# An antibody Fv against a sea star DUF4440 protein

A tyrosine, surrounded by phenylalanines on the strands of a sheet, marks the site studied here on a DUF4440 domain-containing protein from sea stars (Asteroidea). A helix and several loops complete the surface. None of these binders has been made or assayed; all structures and outcomes are computed.

Target: MSELRQAIDKQNAEFEKHFAANDMEALKKLYTDDCRLMPHGKDTQIGSQSIPEIFGEVIKAGGTSLSLVADEVGPLGPVGTGDMVFERGHYKFSKPDGSAFAVGKHVVIWKKTSEGYKLYIDIFNDN

Starting Fv: VH: QVQLQQSGPELEKPGASVKISCKASGYTSTNFASNWVKQSHGKSLEWIGLIKADNGKTSYNQKFRGKATLTVDKSSSTAYMDLLSLTSEDSAVYFCARGFLFFPNVIYWGSGTPVTVSS VL: DIELTQSPAIMSASPGEKVTMTCSASSSLGGIHWYQQKSGTSPKRWIYDTKNLESGVPGRFSGSGSGNSYSLTISSVEAEDDATYYCQQYVEYPRTFGSGTKVEIK

Computed backbone of the complex, before any changes:
Amino acid sequence: MSELRQAIDKQNAEFEKHFAANDMEALKKLYTDDCRLMPHGKDTQIGSQSIPEIFGEVIKAGGTSLSLVADEVGPLGPVGTGDMVFERGHYKFSKPDGSAFAVGKHVVIWKKTSEGYKLYIDIFNDN
Amino acid sequence: QVQLQQSGPELEKPGASVKISCKASGYTSTNFASNWVKQSHGKSLEWIGLIKADNGKTSYNQKFRGKATLTVDKSSSTAYMDLLSLTSEDSAVYFCARGFLFFPNVIYWGSGTPVTVSS
Amino acid sequence: DIELTQSPAIMSASPGEKVTMTCSASSSLGGIHWYQQKSGTSPKRWIYDTKNLESGVPGRFSGSGSGNSYSLTISSVEAEDDATYYCQQYVEYPRTFGSGTKVEIK
Repeated sequence: MSELRQAIDKQNAEFEKHFAANDMEALKKLYTDDCRLMPHGKDTQIGSQSIPEIFGEVIKAGGTSLSLVADEVGPLGPVGTGDMVFERGHYKFSKPDGSAFAVGKHVVIWKKTSEGYKLYIDIFNDN
Repeated sequence: QVQLQQSGPELEKPGASVKISCKASGYTSTNFASNWVKQSHGKSLEWIGLIKADNGKTSYNQKFRGKATLTVDKSSSTAYMDLLSLTSEDSAVYFCARGFLFFPNVIYWGSGTPVTVSS
Repeated sequence: DIELTQSPAIMSASPGEKVTMTCSASSSLGGIHWYQQKSGTSPKRWIYDTKNLESGVPGRFSGSGSGNSYSLTISSVEAEDDATYYCQQYVEYPRTFGSGTKVEIK
């Protein structure tokens, strides 16, 4: 539990960093190649190629920084394997002046890879 | 940072048509829904309808079906509203309001386009 | 369509007074937005999801309510609060607005 939470918090911190830098290729690499991204207003996007456009569009619309907080983290599947991990959490995108751009919640299914945990399924929506 | 620029005031005769534009400055994405709102002098706001820029799909308030037609030009990131068969009841300020597709609580408002229909 | 009824339609207040306006819905809602509109300008979203102040909105503003009944309160009005305030539902289409409460500061 504590080690899984720490691993996920580390990956969320990398996400925040790459988003704030507008480094969409780095952001894309945090997802598995075959990920499922489930934004409001579109059907499920299969594959990581959609990551740069979706999150780049958030920056263009004025949401230039991001806070990610995992509220609950736990294993999926056989105890002790750690191959799949769920996260229930919340987010805040902020404008350049620090005021709220968008606030909401997410569920992420993380997949363990040789490079660490990567986002496999990511669904999110505004409060 | 995102600002919506609407076309200027219109003065028209009854029976004419008018086309109002709404363009975002500094933002050229197709990931928005353009809403249109009517405000008659001294009255409340009426939602006319919306158009999603990514697929052109529209949703109209039934009150405005046949009166308003919503279109979008993806290449210029500009939304349009045509008002047909103008009467004095169409005299109002018309606002566009653009919702970000991924976070629909993120809304930007235009400055408004006054339309006056002379009798 | 969901009807929103605002009360009062017009109110006068002196600087420093507390004012409260209400928005009643014809159907139970999960929340509403409040807009402020000054004469000759576009509406500005002022309070979202019933109680959350937009950036730059003074702390003297608050929102409350649930279901069919919602309120906007200004704890101590100032001259700049002279405006019309509209509630708006976002639970269904067509989106609908209340008739507005005009606040006149003496």

Numbering is sequential along each chain. Binder residues carry the prefix VH or VL, and unprefixed residues belong to the target. Each trial mutates the incumbent, the best design so far.

## Trial 1: VH Phe103→Asn

The VH Phe103→Asn form is predicted to perform far worse than the incumbent. The original CDR-H3 ring nestles among Val58, Tyr91, Phe93, Ala102, Phe124 and Asp126. With asparagine the binder cannot be placed reliably, probably because a small amide fills this largely hydrophobic pocket poorly.

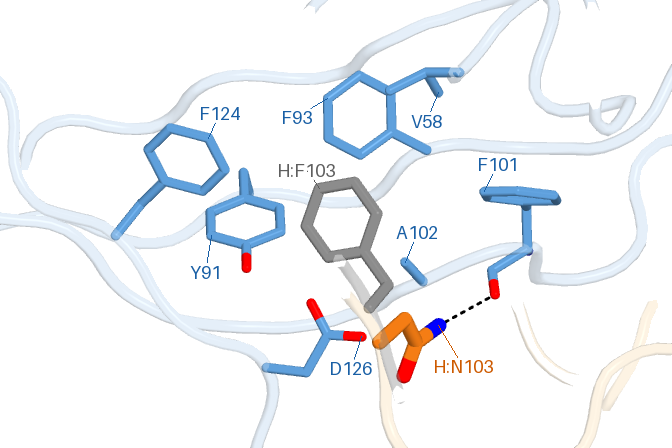
VH Phe103→Asn, with the old side chain gray, the new one orange, and target residues including Tyr91, Phe93 and Phe124 blue. Dashes in these pictures mark polar contacts in a single prediction; the discussion ignores those that don't recur across predictions.

## Trial 2: VH Phe103→Glu

VH Phe103→Glu appears severely detrimental to predicted binding. No dependable arrangement replaces the ring's contacts. Burying a carboxylate among aromatic side chains would likely carry a heavy desolvation cost.

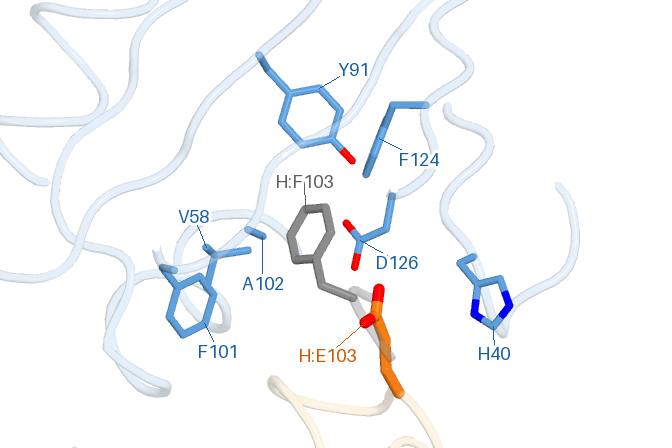
VH Phe103→Glu, laid onto the earlier pose, with target Val58, Tyr91 and Phe124.

## Trial 3: VH Phe103→Lys

Modelled binding under VH Phe103→Lys is greatly impaired. The binder's placement is again uncertain, although Asp126 offers an opposite charge nearby. The pocket seems to favor nonpolar bulk, and the phenylalanine stays.

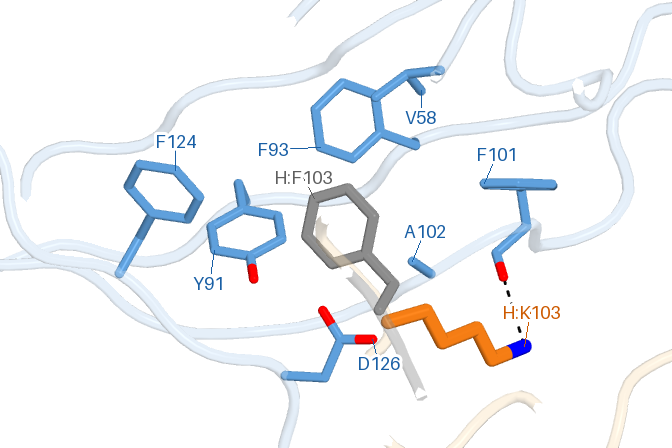
VH Phe103→Lys with target Tyr91, Phe124 and Asp126.

## Trial 4: VH Tyr27→Asp

The VH Tyr27→Asp form is expected to perform on a par with the incumbent, which stands. The CDR-H1 tyrosine rests against Lys60 and Ala61 of the helix, whereas aspartate only grazes them. A hydrogen bond appears between VH Asn31 and Glu57, while one between VL Ser55 and Ser99 disappears.

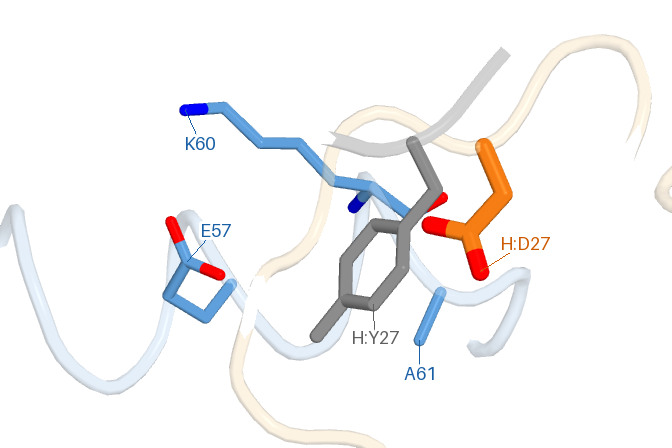
VH Tyr27→Asp with target Glu57, Lys60 and Ala61.

## Trial 5: VH Ser29→Thr

VH Ser29→Thr appears inconsequential for predicted binding and is not kept. Threonine retains the serine's hydrogen bond to Glu57 and adds contact with Lys60 and Ala61. Further gains along the helix accompany loss of the VL Ser55 bond to Ser99, with no net benefit.

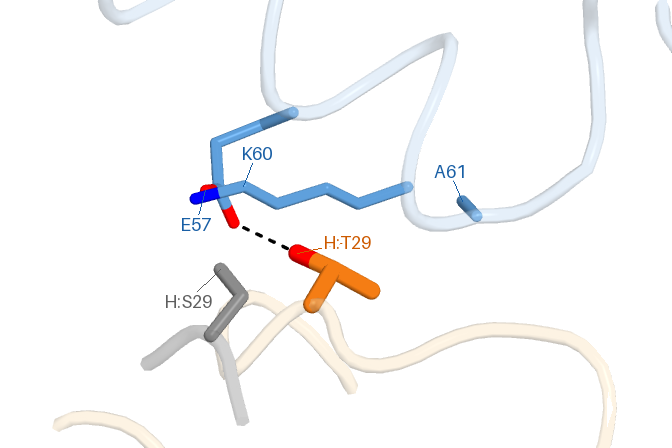
VH Ser29→Thr with target Glu57, Lys60 and Ala61.

## Trial 6: VH Tyr27→Arg

Computed binding under VH Tyr27→Arg is preserved, and the incumbent stands. Arginine gives up Ala61 and merely brushes Lys60. Since either charge is tolerated, the aromatic ring seems dispensable in this background.

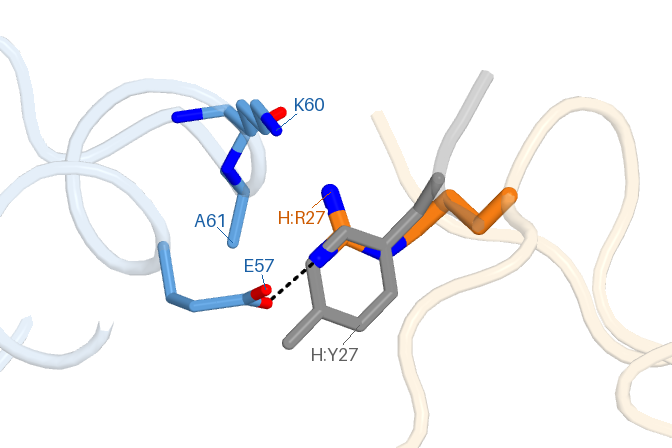
VH Tyr27→Arg with target Glu57, Lys60 and Ala61.

## Trial 7: VH Val106→Thr

The VH Val106→Thr form is predicted to outperform the incumbent and replaces it. Both CDR-H3 side chains lie against Phe101, but threonine also hydrogen-bonds to its backbone. Adding a hydroxyl within a similar branched shape plausibly explains the gain.

Elsewhere, VH Thr28 forms a backbone-to-backbone bond with Lys60, and VH Ser29 settles against Lys60 and Ala61. VH Phe102 leaves Pro39, and VL Ser55 loses its bond to Ser99.

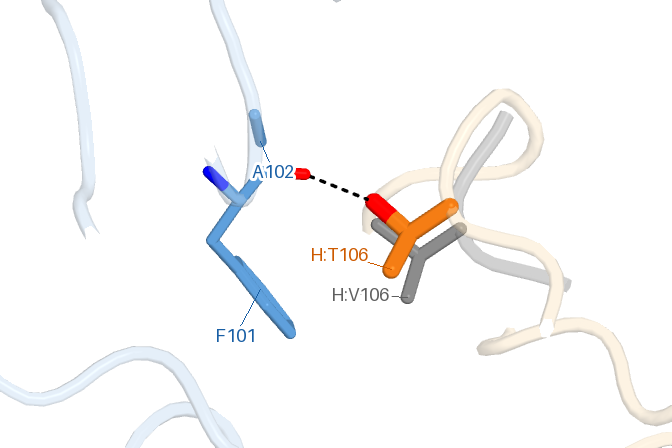
VH Val106→Thr with target Phe101 and Ala102.

## Trial 8: VL Gly31→Tyr

VL Gly31→Tyr appears neutral for modelled binding and is set aside. Neither residue makes lasting contact from this CDR-L1 position, so the added ring presumably has nothing to engage.

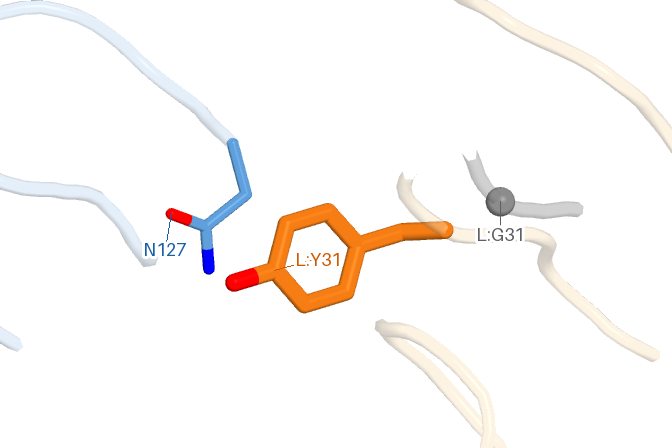
VL Gly31→Tyr with target Asn127, the old binder laid onto the new pose.

## Trial 9: VH Asn105→Arg

Predicted binding under VH Asn105→Arg is preserved, leaving the incumbent in place. Like asparagine, arginine leans on Asp126 and hydrogen-bonds to the Asn127 backbone. A backbone hydrogen bond to Asp126 is lost, and the new charge forms no salt bridge.

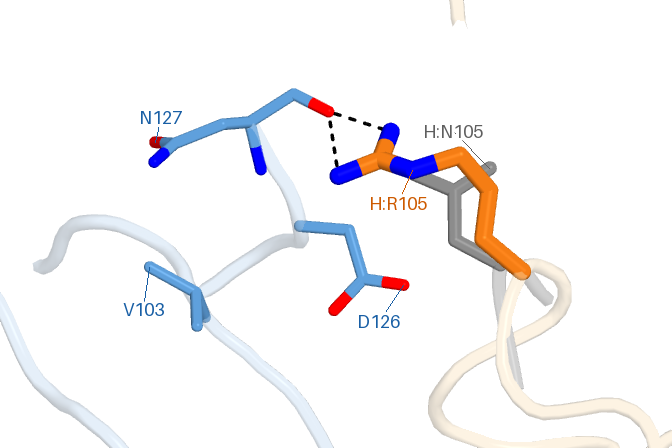
VH Asn105→Arg with target Val103, Asp126 and Asn127.

## Trial 10: VH Phe102→Gly

The VH Phe102→Gly form is computed to perform worse than the incumbent and is dropped. This CDR-H3 ring spans Lys42, Ile54 and Glu57, while glycine scarcely reaches His40. CDR-H1 also loses hydrogen bonds to the helix. Lost packing and a more flexible loop are both plausible causes.

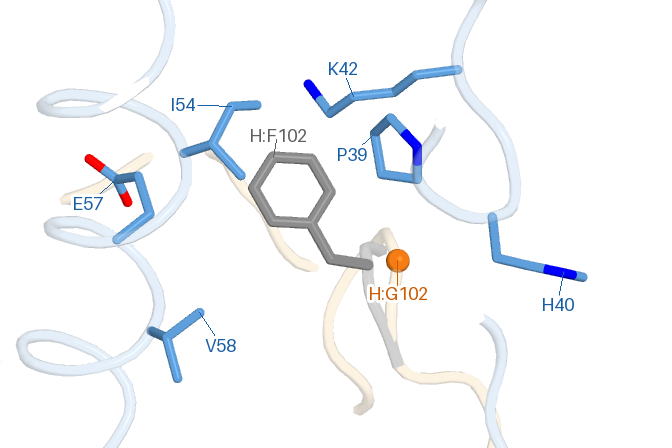
VH Phe102→Gly with target His40, Lys42, Ile54 and Glu57.

## Trial 11: VH Asn31→Tyr

VH Asn31→Tyr appears beneficial to predicted binding and is carried forward. Asparagine hydrogen-bonds to Glu57, whereas tyrosine lies against it. The VH Thr30 backbone bond to Glu57 and the VH Phe103 contact with Phe101 both lapse. A broad ring covering the glutamate may be worth more than polar bonds that compete with water.

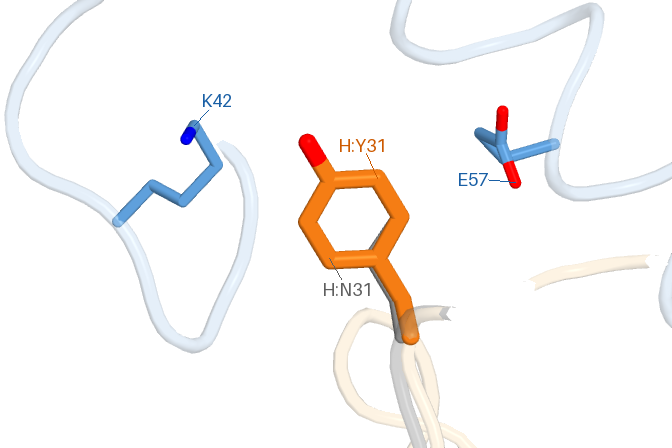
VH Asn31→Tyr with target Lys42 and Glu57.

## Trial 12: VH Lys52→Arg

Modelled binding under VH Lys52→Arg is essentially unchanged, so lysine stays. The CDR-H2 lysine has no stable target partner, and arginine only skims Gly41, consistent with a peripheral position.

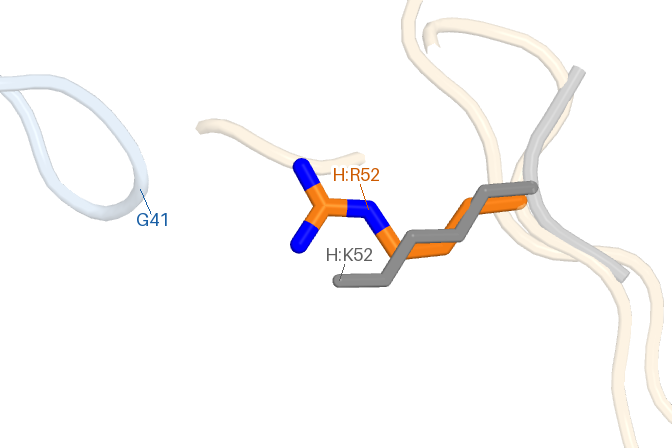
VH Lys52→Arg with target Gly41.

## Trial 13: VH Pro104→Thr

The VH Pro104→Thr form is predicted to perform worse than the incumbent and is discarded. Threonine keeps the proline's contact with His40 and adds hydrogen bonds to Asp126, while VH Leu101 leaves Gly41 and VH Phe103 regains Phe101. These contacts do not readily explain the decline. Proline may hold CDR-H3 in a shape suited to the pocket.

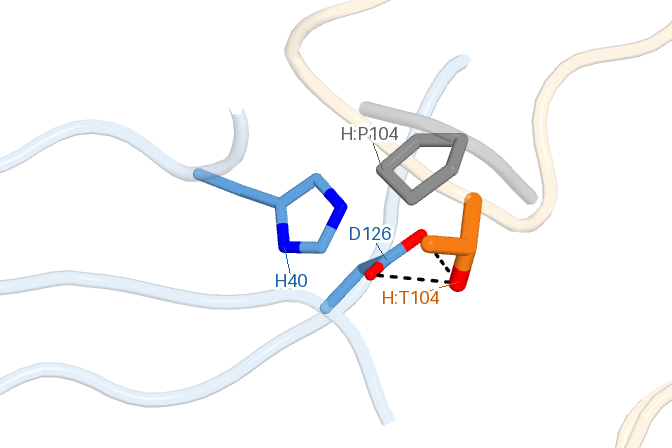
VH Pro104→Thr with target His40 and Asp126.

## Trial 14: VH Tyr27→Gly

VH Tyr27→Gly appears strongly detrimental to computed binding and is rejected. Packing against Ala61 gives way to a faint touch on Lys60. VH Phe102 leaves Glu57, VH Tyr31 bonds to Glu53, and VH Gln1 meets Pro96.

Aspartate and arginine are tolerated here with little contact, albeit in an earlier background. The likelier cause is therefore a loosening of CDR-H1 by glycine, more than loss of the ring itself.

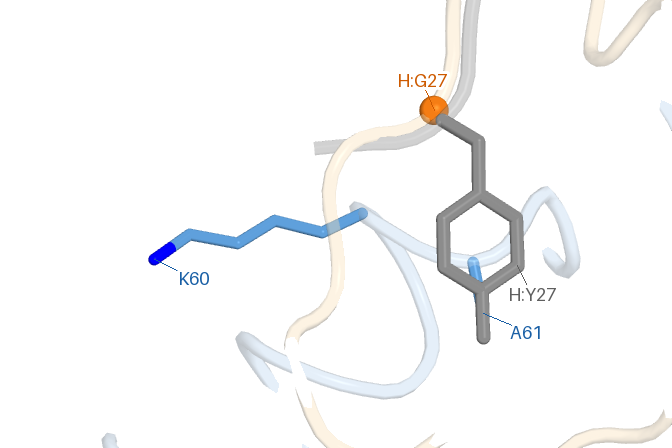
VH Tyr27→Gly with target Lys60 and Ala61.

## Trial 15: VH Phe100→Leu

Predicted binding under VH Phe100→Leu is greatly impaired, and the incumbent stands. The CDR-H3 ring bridges Glu57, Val58 and Ala61 on the helix and Phe101 on the sheet. Leucine retains only Ala61 and Phe101, and VH Thr28 and VH Ser29 lose their hold on the helix end. Hydrophobicity alone seems insufficient without the ring's reach and flat shape.

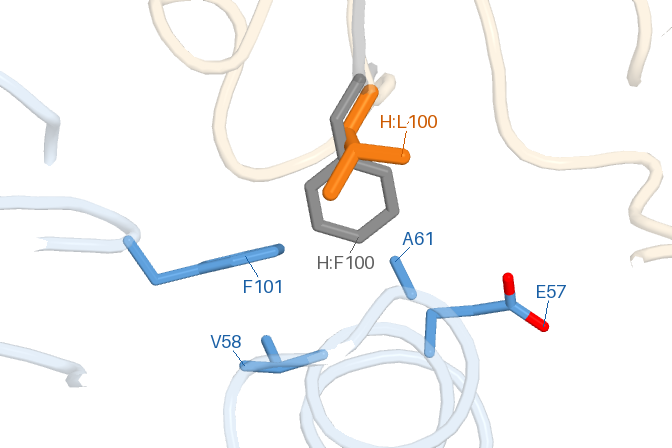
VH Phe100→Leu with target Glu57, Val58, Ala61 and Phe101.

## Trial 16: VL Asn52→Leu

The VL Asn52→Leu form is expected to match the incumbent and is not adopted. Polar or nonpolar, this CDR-L2 residue makes only glancing contact with Asn127, probably too little for its chemistry to matter.

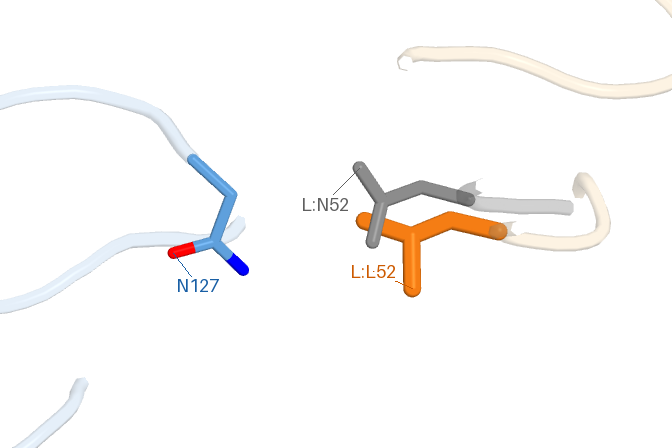
VL Asn52→Leu with target Asn127.

## Trial 17: VL Tyr48→Leu

VL Tyr48→Leu appears beneficial to modelled binding and is kept. The framework tyrosine grazes Val103 and Asn127, while leucine has no persistent target contact. Elsewhere, VH Thr28 gains packing against Lys60. Direct contacts do not explain the improvement; the smaller side chain may let neighboring loops settle.

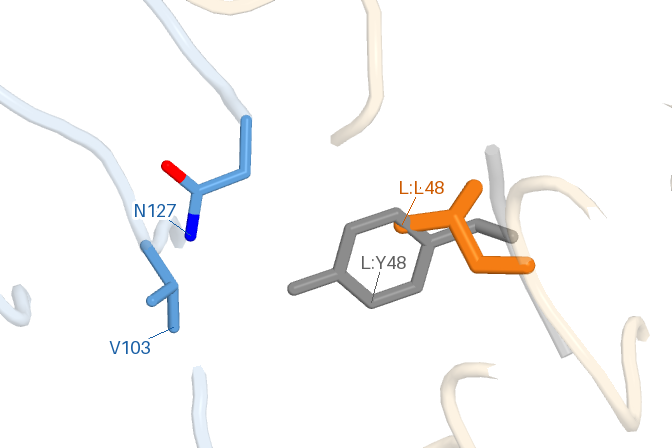
VL Tyr48→Leu with target Val103 and Asn127.

## The resulting design

The best design is VH Asn31→Tyr/VH Val106→Thr/VL Tyr48→Leu. It is predicted to bind far better than the starting Fv, with a confidently modelled interface.

Final Fv: VH: QVQLQQSGPELEKPGASVKISCKASGYTSTYFASNWVKQSHGKSLEWIGLIKADNGKTSYNQKFRGKATLTVDKSSSTAYMDLLSLTSEDSAVYFCARGFLFFPNTIYWGSGTPVTVSS VL: DIELTQSPAIMSASPGEKVTMTCSASSSLGGIHWYQQKSGTSPKRWILDTKNLESGVPGRFSGSGSGNSYSLTISSVEAEDDATYYCQQYVEYPRTFGSGTKVEIK

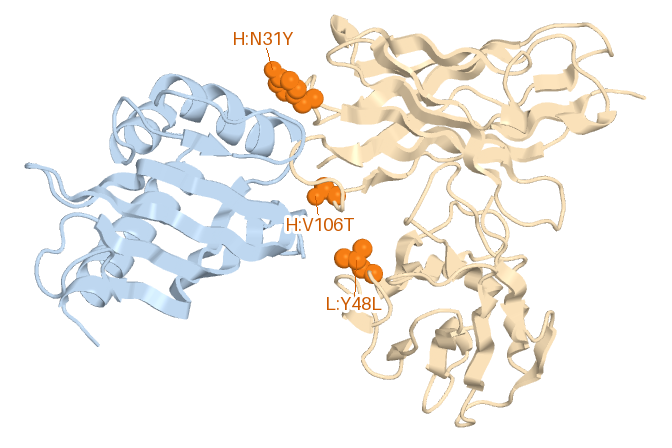
The final complex, with the target pale blue, the binder pale orange and the side chains that differ from the start as orange spheres.

## What this target wants

The predictions favor an aromatic CDR-H3, with VH Phe103 in the hydrophobic pocket, VH Phe100 bridging helix and sheet, and VH Phe102 between Lys42 and the helix. VH Pro104 probably shapes this loop, while VH Thr106 combines packing with a hydrogen bond to the Phe101 backbone.

Along the helix, they favor tyrosine over asparagine at VH 31, accept either small hydroxyl residue at VH 29, and tolerate varied side chains at VH 27. VL contributes little direct contact, although leucine is preferred to tyrosine at VL 48.

They disfavor polar or charged residues at VH 103, leucine at VH 100, glycine at VH 27 or VH 102, and threonine at VH 104. Extra hydrogen bonds alone do not ensure better predicted binding; aromatic fit and loop shape seem to come first.